The target was an acylphosphatase from Oscillospiraceae, a small enzyme of a family that hydrolyses acyl phosphates. Its binding site comprised a helical surface and the adjoining strands, and the binder was a 120-residue nanobody.

Target sequence: MEKVRRHIIFYGYVQGVGFRWKALHTARRFGISGWVRNLDDGSVEMEAEGLSGDIEDLIAAMENHSWGSVERISSEDIPLHGDYEFEVR

Starting nanobody: ELQLVESGGGLVQAGGSLTVSCAASGDVSSIIFMGWSRQAPGKERELVAEILSTGRINYADTVKGRFTISRDNAKNTLYLQMNSLKPEDTAMYYCAALTSTRTGIFYKHWGQGTQVTVSG

Computed backbone of the complex, before any changes:
Amino acid sequence: MEKVRRHIIFYGYVQGVGFRWKALHTARRFGISGWVRNLDDGSVEMEAEGLSGDIEDLIAAMENHSWGSVERISSEDIPLHGDYEFEVR
Amino acid sequence: ELQLVESGGGLVQAGGSLTVSCAASGDVSSIIFMGWSRQAPGKERELVAEILSTGRINYADTVKGRFTISRDNAKNTLYLQMNSLKPEDTAMYYCAALTSTRTGIFYKHWGQGTQVTVSG
């Protein structure tokens, strides 16, 4: 597996339910750097940098722990930034 | 066309044990994780246990130490061994899988469920 950075959007009932806190906790457990934030359209935006399998695990963990509130997820590769931390914005 | 079929549910006495299984067939190569959720009447569906694509395992706090999830990759079968069962574990148990396309789109799949009933 290689280190990648991904831009991810979670659509659904994902704001106001502890989603960003869960993302922070999970990303730190998996050794993933980047950030997560709420968007004005009600979705949650994330950039995640780490091993590709760990990022897939993060996406899966967020979907499973949302009580079915995640309706759609999209992901695309973006250039590495070299972050060391994961933060909530 | 991924299919998930649960089996092994039934009636068991409190304190007893039961194993439920989920057989995956069809387009299994696109699966990035599998897990178990459950839903009791009048309650929301909740995550019970999962195995993530790198082998990480998570359990709900309510089942830690009593339930064990495992996967037989050769048979594409997911198991949930349930020990020290309580009446509160009574629920329909659902197998779930998440798949990913090469273009970055994710799909969730559910089985039909298998009923587990724990009598006190």
């Amino acid at each position: 597996m290689e280190k990648v950075r991904r831009h991810i959007i979670f659509y659904g009932y994902v704001q106001g339910v502890g989603f960003r806190w869960k993302a922070l906790h999970t990303a730190r457990r998996f050794g993933i750097s980047g950030w997560v934030r709420n968007l004005d359209d009600g979705s949650v935006e994330m950039e995640a940098e780490g091993l590709s399998g760990d990022i897939e695990d993060l996406i899966a963990a967020m979907e499973n722990h949302s009580w079915g509130s995640v309706e759609r997820i999209s992901s695309e590769d973006i250039p590495l930034h070299g972050d060391y931390e994961f933060e909530v914005r | 066309e991924l299919q998930l079929v649960e089996s092994g549910g039934g009636l068991v006495q409190a304190g007893g044990s039961l194993t439920v299984s989920c057989a995956a067939s069809g387009d299994v190569s696109s699966i990035i994780f599998m897990g178990w959720s459950r839903q009791a009447p009048g309650k929301e569906r909740e995550l019970v246990a999962e195995i993530l694509s790198t082998g990480r395992i998570n359990y709900a706090d309510t089942v830690k130490g009593r339930f064990t999830i495992s996967r037989d990759n050769a048979k594409n079968t997911l198991y949930l061994q349930m020990n020290s069962l309580k009446p509160e574990d009574t629920a329909m148990y659902y197998c779930a899988a998440l798949t990913s396309t090469r273009t970055g789109i994710f799909y969730k799949h559910w089985g039909q469920g298998t009923q587990v009933t724990v009598s006190g």

Residues are numbered sequentially along each chain, not by an antibody scheme. The site included target F30, G53, D54, E56, D57, I59, A60, A61, E63 and N64 in helices, and R6, I73, S74 and S75 in strands. All structures and outcomes were computed, and none was measured in the laboratory. Each candidate was made from, and compared with, the best design so far, called the template.

## Candidate 1

F33W/L52I/G104F altered all three binding loops. In CDR1, F33 had rested on target A60 and N64; in CDR2, L52 on target F30 and D57; and in CDR3, G104 had formed a backbone-to-backbone hydrogen bond with target S75. The candidate was a poorer predicted binder and was dropped. It gave no reliable pose. Added bulk at 33 or 104 may have crowded the interface, but the effects could not be separated.

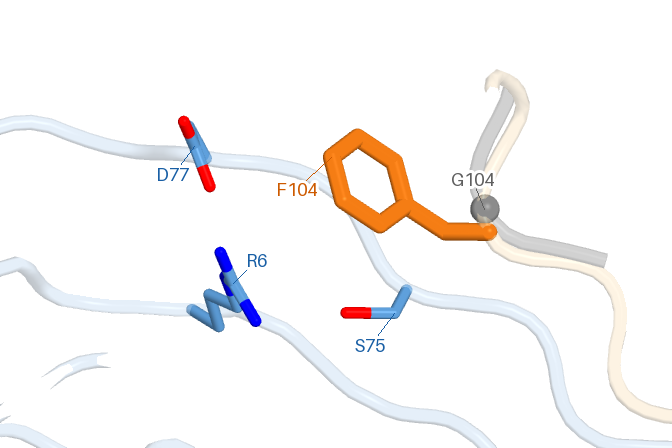
G104F beside target R6, S75 and D77, with the old side chain gray, the new one orange and target residues blue. These views use one predicted model apiece and draw its polar contacts as dashes; some don't hold up in repeat predictions, and the text doesn't count them.

## Candidate 2

R56T/G104R again replaced the glycine paired with target S75, along with a CDR2 arginine that lay against target F30 and formed salt bridges with D54 and D57. It scored below the template, which was retained. No binding mode was confidently predicted. Threonine cannot supply the charge that complemented the two aspartates, and arginine may have been too large at 104.

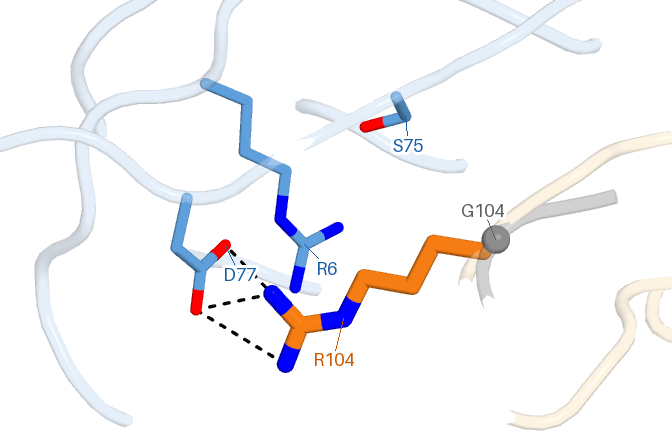
G104R near target R6, S75 and D77.

## Candidate 3

I105L/F106Y changed adjacent CDR3 residues: I105 had only grazed target I73, while F106 packed against I59 and I73. The candidate was predicted to bind more tightly and became the template. L105 lay against target S74. Y106 kept both isoleucine contacts, added packing on E56 and hydrogen bonds to E56 and S75, and paired its backbone with that of I73. Tyrosine plausibly suited this hydrophobic patch with a polar rim, although leucine may have shared in the gain.

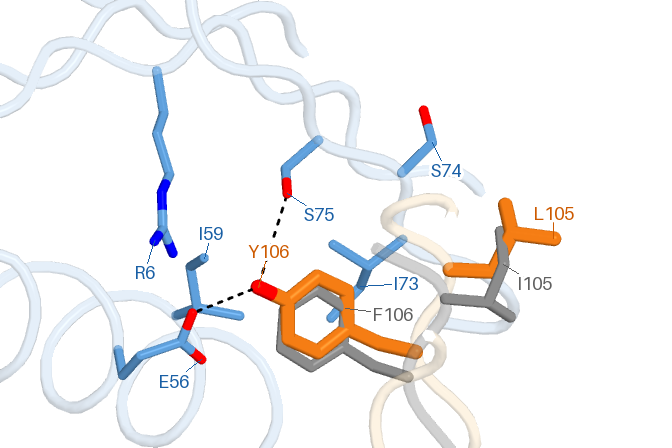
I105L/F106Y with target R6, E56, I59, I73, S74 and S75.

## Candidate 4

Y106I exchanged the tyrosine contacting target E56, I59, I73 and S75 for a branched aliphatic residue. The substitution was computed to be strongly unfavorable and was not kept. The nanobody could no longer be placed with confidence. Hydrophobicity alone was apparently insufficient, since isoleucine lacks the ring's reach and flat surface as well as the hydroxyl.

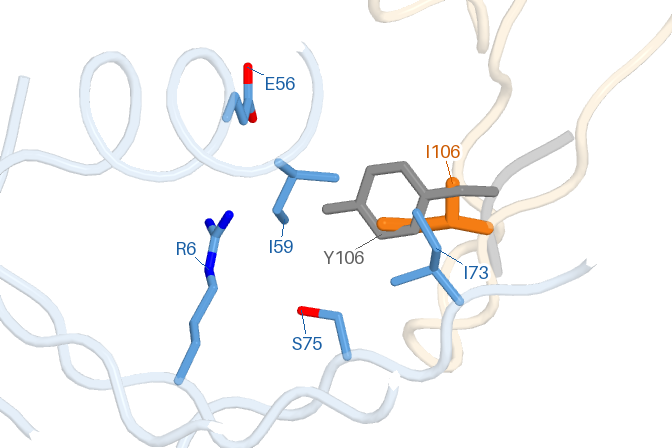
Y106I with target R6, E56, I59, I73 and S75.

## Candidate 5

G104D put an acidic side chain on the residue whose backbone bonded to target S75. Predicted binding was weaker, so glycine stayed. The pose was uncertain, but this single substitution suggested that strand pairing benefited from glycine's small size or backbone freedom, consistent with the candidates carrying phenylalanine or arginine there.

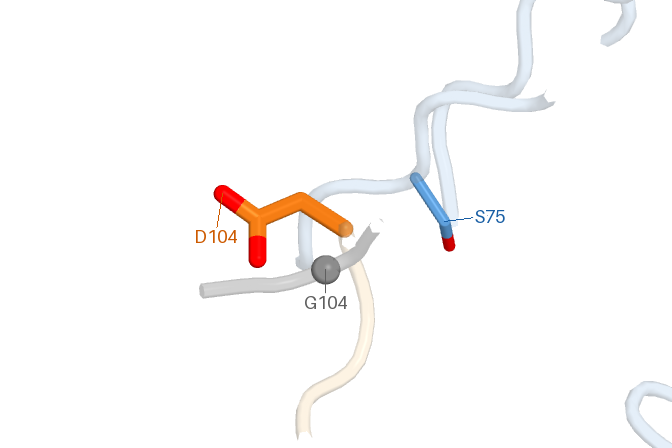
G104D next to target S75.

## Candidate 6

S53R/R56S moved an arginine within CDR2. S53 had hydrogen-bonded to target D57 through both side chain and backbone, and R56 had engaged F30, D54 and D57. The candidate scored far below the template and was discarded. No dependable pose emerged. Because net charge was unchanged, the exact placement of donors around D57 probably mattered more than the loop's overall charge.

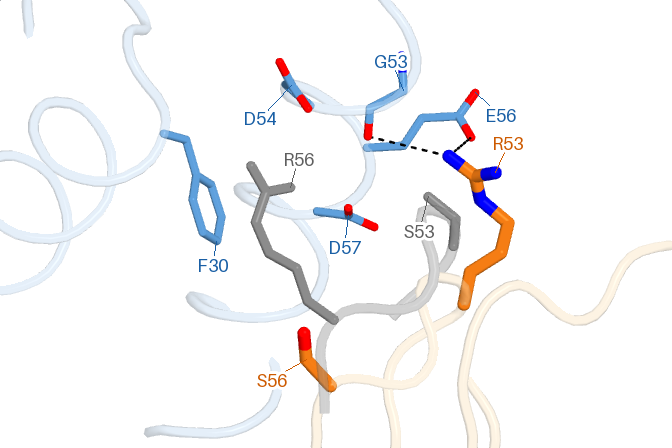
S53R/R56S with target F30, G53, D54, E56 and D57.

## Candidate 7

L105G/Y106F removed the side chain resting on target S74 and the hydroxyl of the tyrosine that bonded to E56 and S75. This was a much poorer predicted binder, and the template stood. Its placement on the target was unresolved. Phenylalanine had been accommodated in the starting design, so glycine may have loosened the loop, compounding any loss of hydrogen bonds.

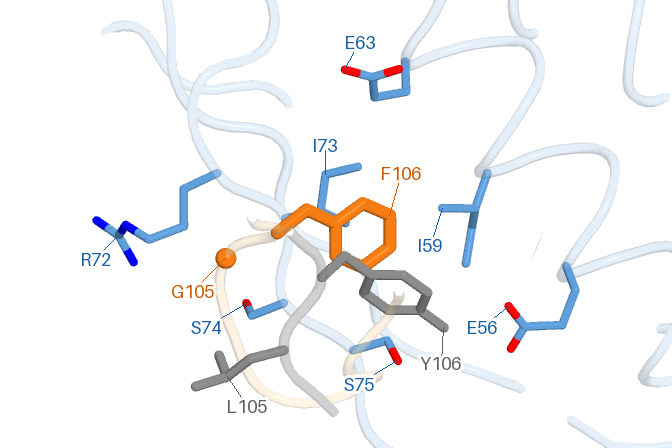
L105G/Y106F laid onto the template's pose, with target E56, I59, E63, R72, I73, S74 and S75.

## Candidate 8

F33R/L98I changed two residues that met target A60, with F33 also touching N64 and L98, in CDR3, touching E63. The pair was predicted to bind much more weakly and was set aside. Without a trustworthy pose, the cause remained open. A long, charged side chain may have fitted poorly over the alanine, or isoleucine's branching near the backbone may have disturbed packing.

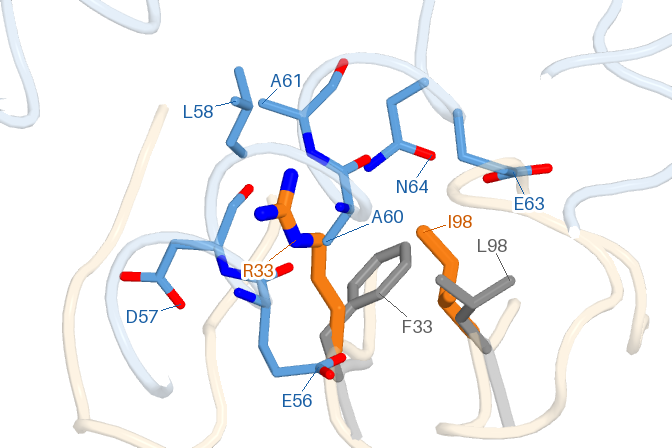
F33R/L98I laid onto the template's pose, with target E56, D57, L58, A60, A61, E63 and N64.

## Candidate 9

T54N replaced a CDR2 threonine that packed against target G53 and D57 and bonded to D57 through its backbone and hydroxyl. It was computed to be highly unfavorable, and threonine was retained. No confident complex was obtained. Although also polar, asparagine probably could not reproduce the compact arrangement of hydroxyl and methyl groups against the helix.

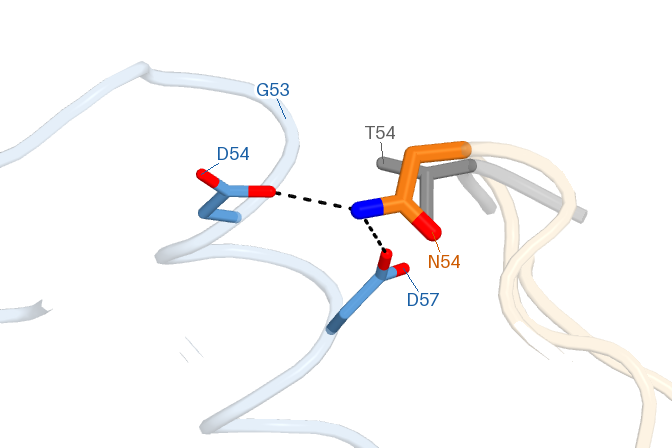
T54N beside target G53, D54 and D57.

## Candidate 10

S53N/T54S altered both hydroxyl-bearing residues that bonded to target D57. The result fell far below the template in predicted binding and was not carried forward. Its pose was unreliable. Lengthening residue 53 and removing the methyl at 54 could each have upset the hydrogen-bond geometry, despite the conservative chemistry.

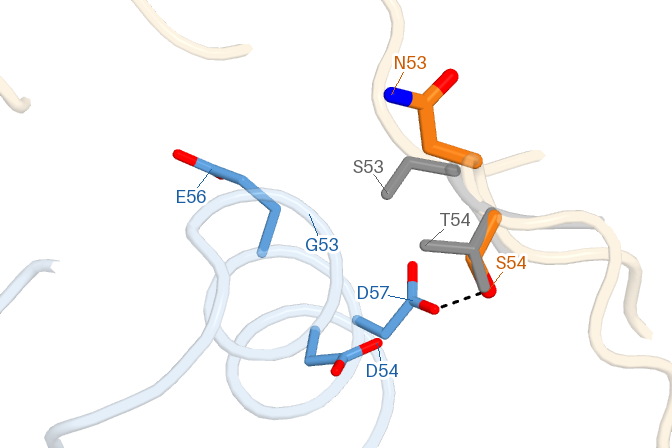
S53N/T54S with target G53, D54, E56 and D57.

## Candidate 11

In L52F/S100V/L105I, the outgoing L52 had contacted target F30 and D57, L105 had contacted S74, and S100 in CDR3 had no consistent partner. The candidate was a better predicted binder and became the template. F52 lay across target D57, A60 and A61, I105 still met S74, and V100 made no steady contact. Binder I32 and E44 gained packing on target E56 and W67, respectively, while S53 and T54 lost their backbone bonds to D57. A ring covering the two alanines offered a plausible explanation, though no substitution was isolated.

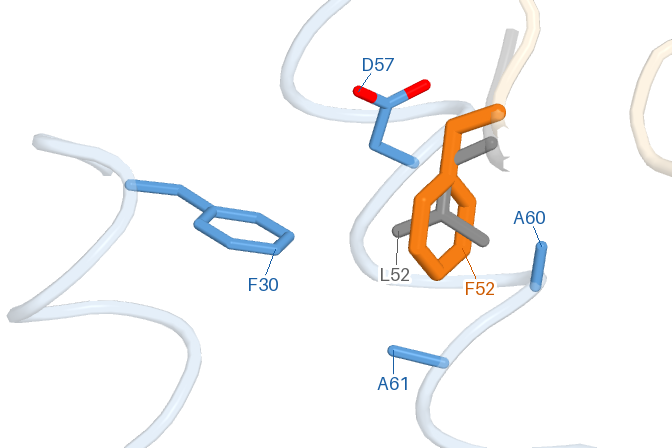
L52F with target F30, D57, A60 and A61.

## Candidate 12

I32L/R56I/L98I affected the CDR1 contact with target E56, the arginine spanning F30, D54 and D57, and the leucine on A60 and E63. The candidate was predicted to bind far more weakly, leaving the template unchanged. It could not be positioned reliably. Loss of the salt bridges was a likely contributor, but altered branching at 32 or 98 may also have mattered.

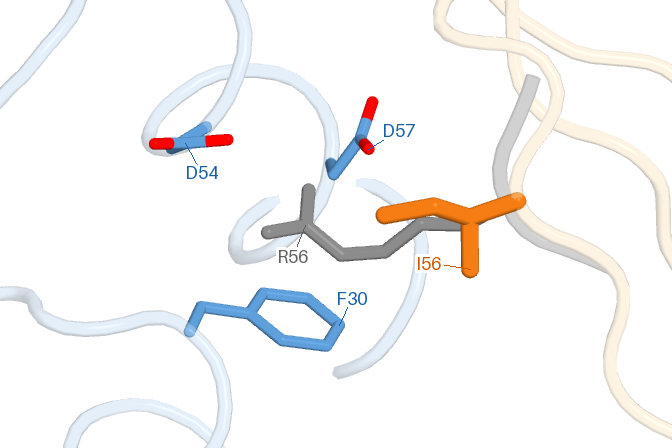
R56I laid onto the template's pose, with target F30, D54 and D57.

## Candidate 13

F52K/S53R introduced two positive charges in place of the ring on target D57, A60 and A61 and the serine bonded to D57. It scored below the template and was dropped. K52 packed against D57 and A60, and R53 formed a salt bridge with target E56. However, the pose shifted: binder E44 and I105 left target W67 and S74, and Y106 lost its hydrogen bond to E56. The new ion pair apparently did not offset these losses.

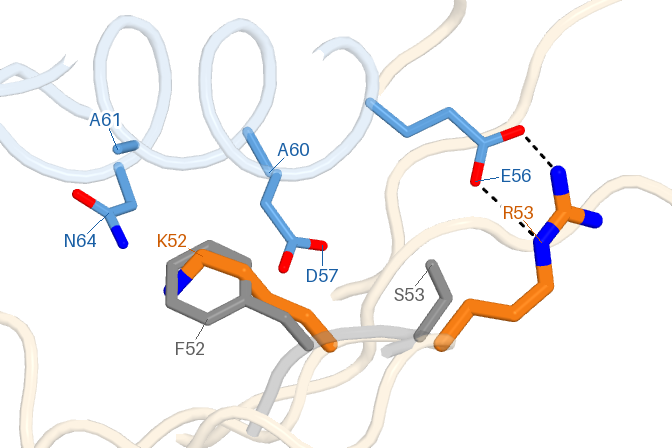
F52K/S53R with target E56, D57, A60, A61 and N64.

## Candidate 14

I32V shortened the CDR1 side chain lying against target E56 by one carbon. The substitution was computed to be favorable and entered the template. V32 only brushed E56, binder S53 regained its backbone bond to target D57, and binder E44 lost contact with W67. The smaller residue may have let CDR2 settle more comfortably against the helix.

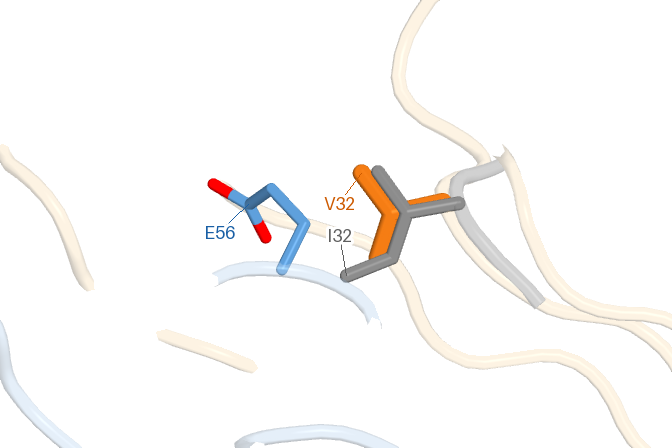
I32V next to target E56.

## Candidate 15

F33S/T103S removed the ring resting on target A60 and N64 and trimmed a CDR3 residue that skimmed S75. This candidate scored above the template and replaced it. S33 and S103 made only marginal contact with A60 and S75, respectively, so the contacts did not explain the gain. Relief of crowding at 33 was possible, given the poorer candidates with tryptophan or arginine there, but was never tested alone.

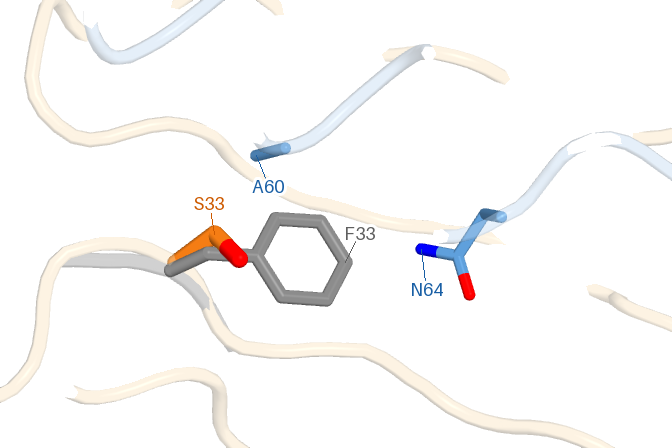
F33S beside target A60 and N64.

## Candidate 16

T54Y/V100H/Y106H replaced the threonine on target G53 and D57, a valine by then grazing E56, and the tyrosine on E56, I59 and I73. It was a far poorer predicted binder and was rejected. In a shifted pose, Y54 touched target M1, G53, E56 and D57 but bonded to D57 only through its backbone. H100 had no steady partner, and H106 moved to pack against and bond with target E63.

Binder G55 and R56 gained hydrogen bonds involving backbone atoms, but the S53 side-chain bond and R56 salt bridge to D57 disappeared, as did framework L47's packing on target N64. Disruption of both the CDR2 and CDR3 anchors probably outweighed the new contacts.

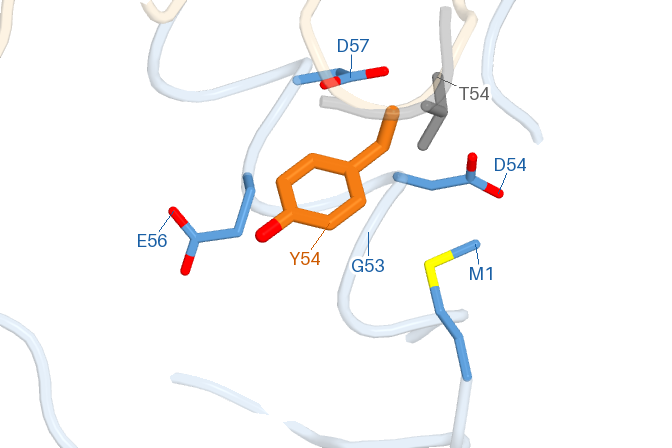
T54Y with target M1, G53, D54, E56 and D57.

## Final design and target preferences

Candidate 15 was the best design overall and a far better predicted binder than the start, from which it differed by I32V/F33S/L52F/S100V/T103S/F106Y. Its interface was modelled with confidence.

Final nanobody: ELQLVESGGGLVQAGGSLTVSCAASGDVSSIVSMGWSRQAPGKERELVAEIFSTGRINYADTVKGRFTISRDNAKNTLYLQMNSLKPEDTAMYYCAALTVTRSGIYYKHWGQGTQVTVSG

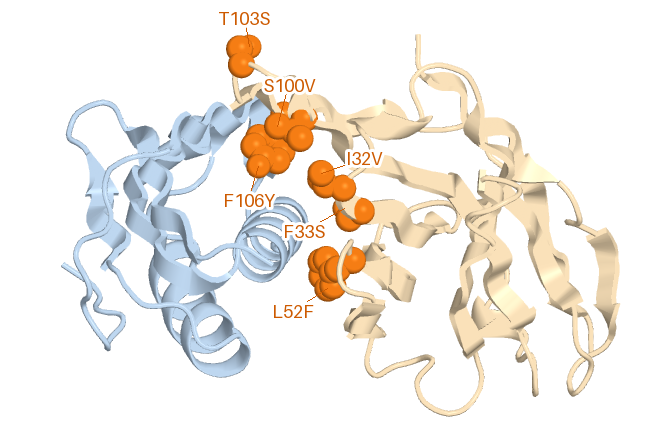
The final complex, with the target pale blue, the binder pale orange and side chains differing from the start as orange spheres.

The predictions favored a binder with two anchors. In CDR2, the small hydroxyl residues S53 and T54 hydrogen-bonded to target D57, while R56 bridged D54 and D57 and lay on F30. In CDR3, G104 and Y106 paired with the backbone of target S75 and I73, an aliphatic residue at 105 covered S74, and the tyrosine packed on I59 and I73 while bonding to E56. Around these anchors, binder F52 and L98 supplied hydrophobic cover near target A60, K108 paired with E63, and L47, E50 and K108 engaged N64.

Smaller side chains were preferred at binder position 32 and, less certainly, at 33. The predictions disfavored a side chain at 104, isoleucine in place of the ring at 106, and replacement of T54. Candidates that altered S53, R56 or L98, always alongside other substitutions, also scored lower, and extra positive charge did not substitute for precisely placed hydrogen bonds on this acidic surface.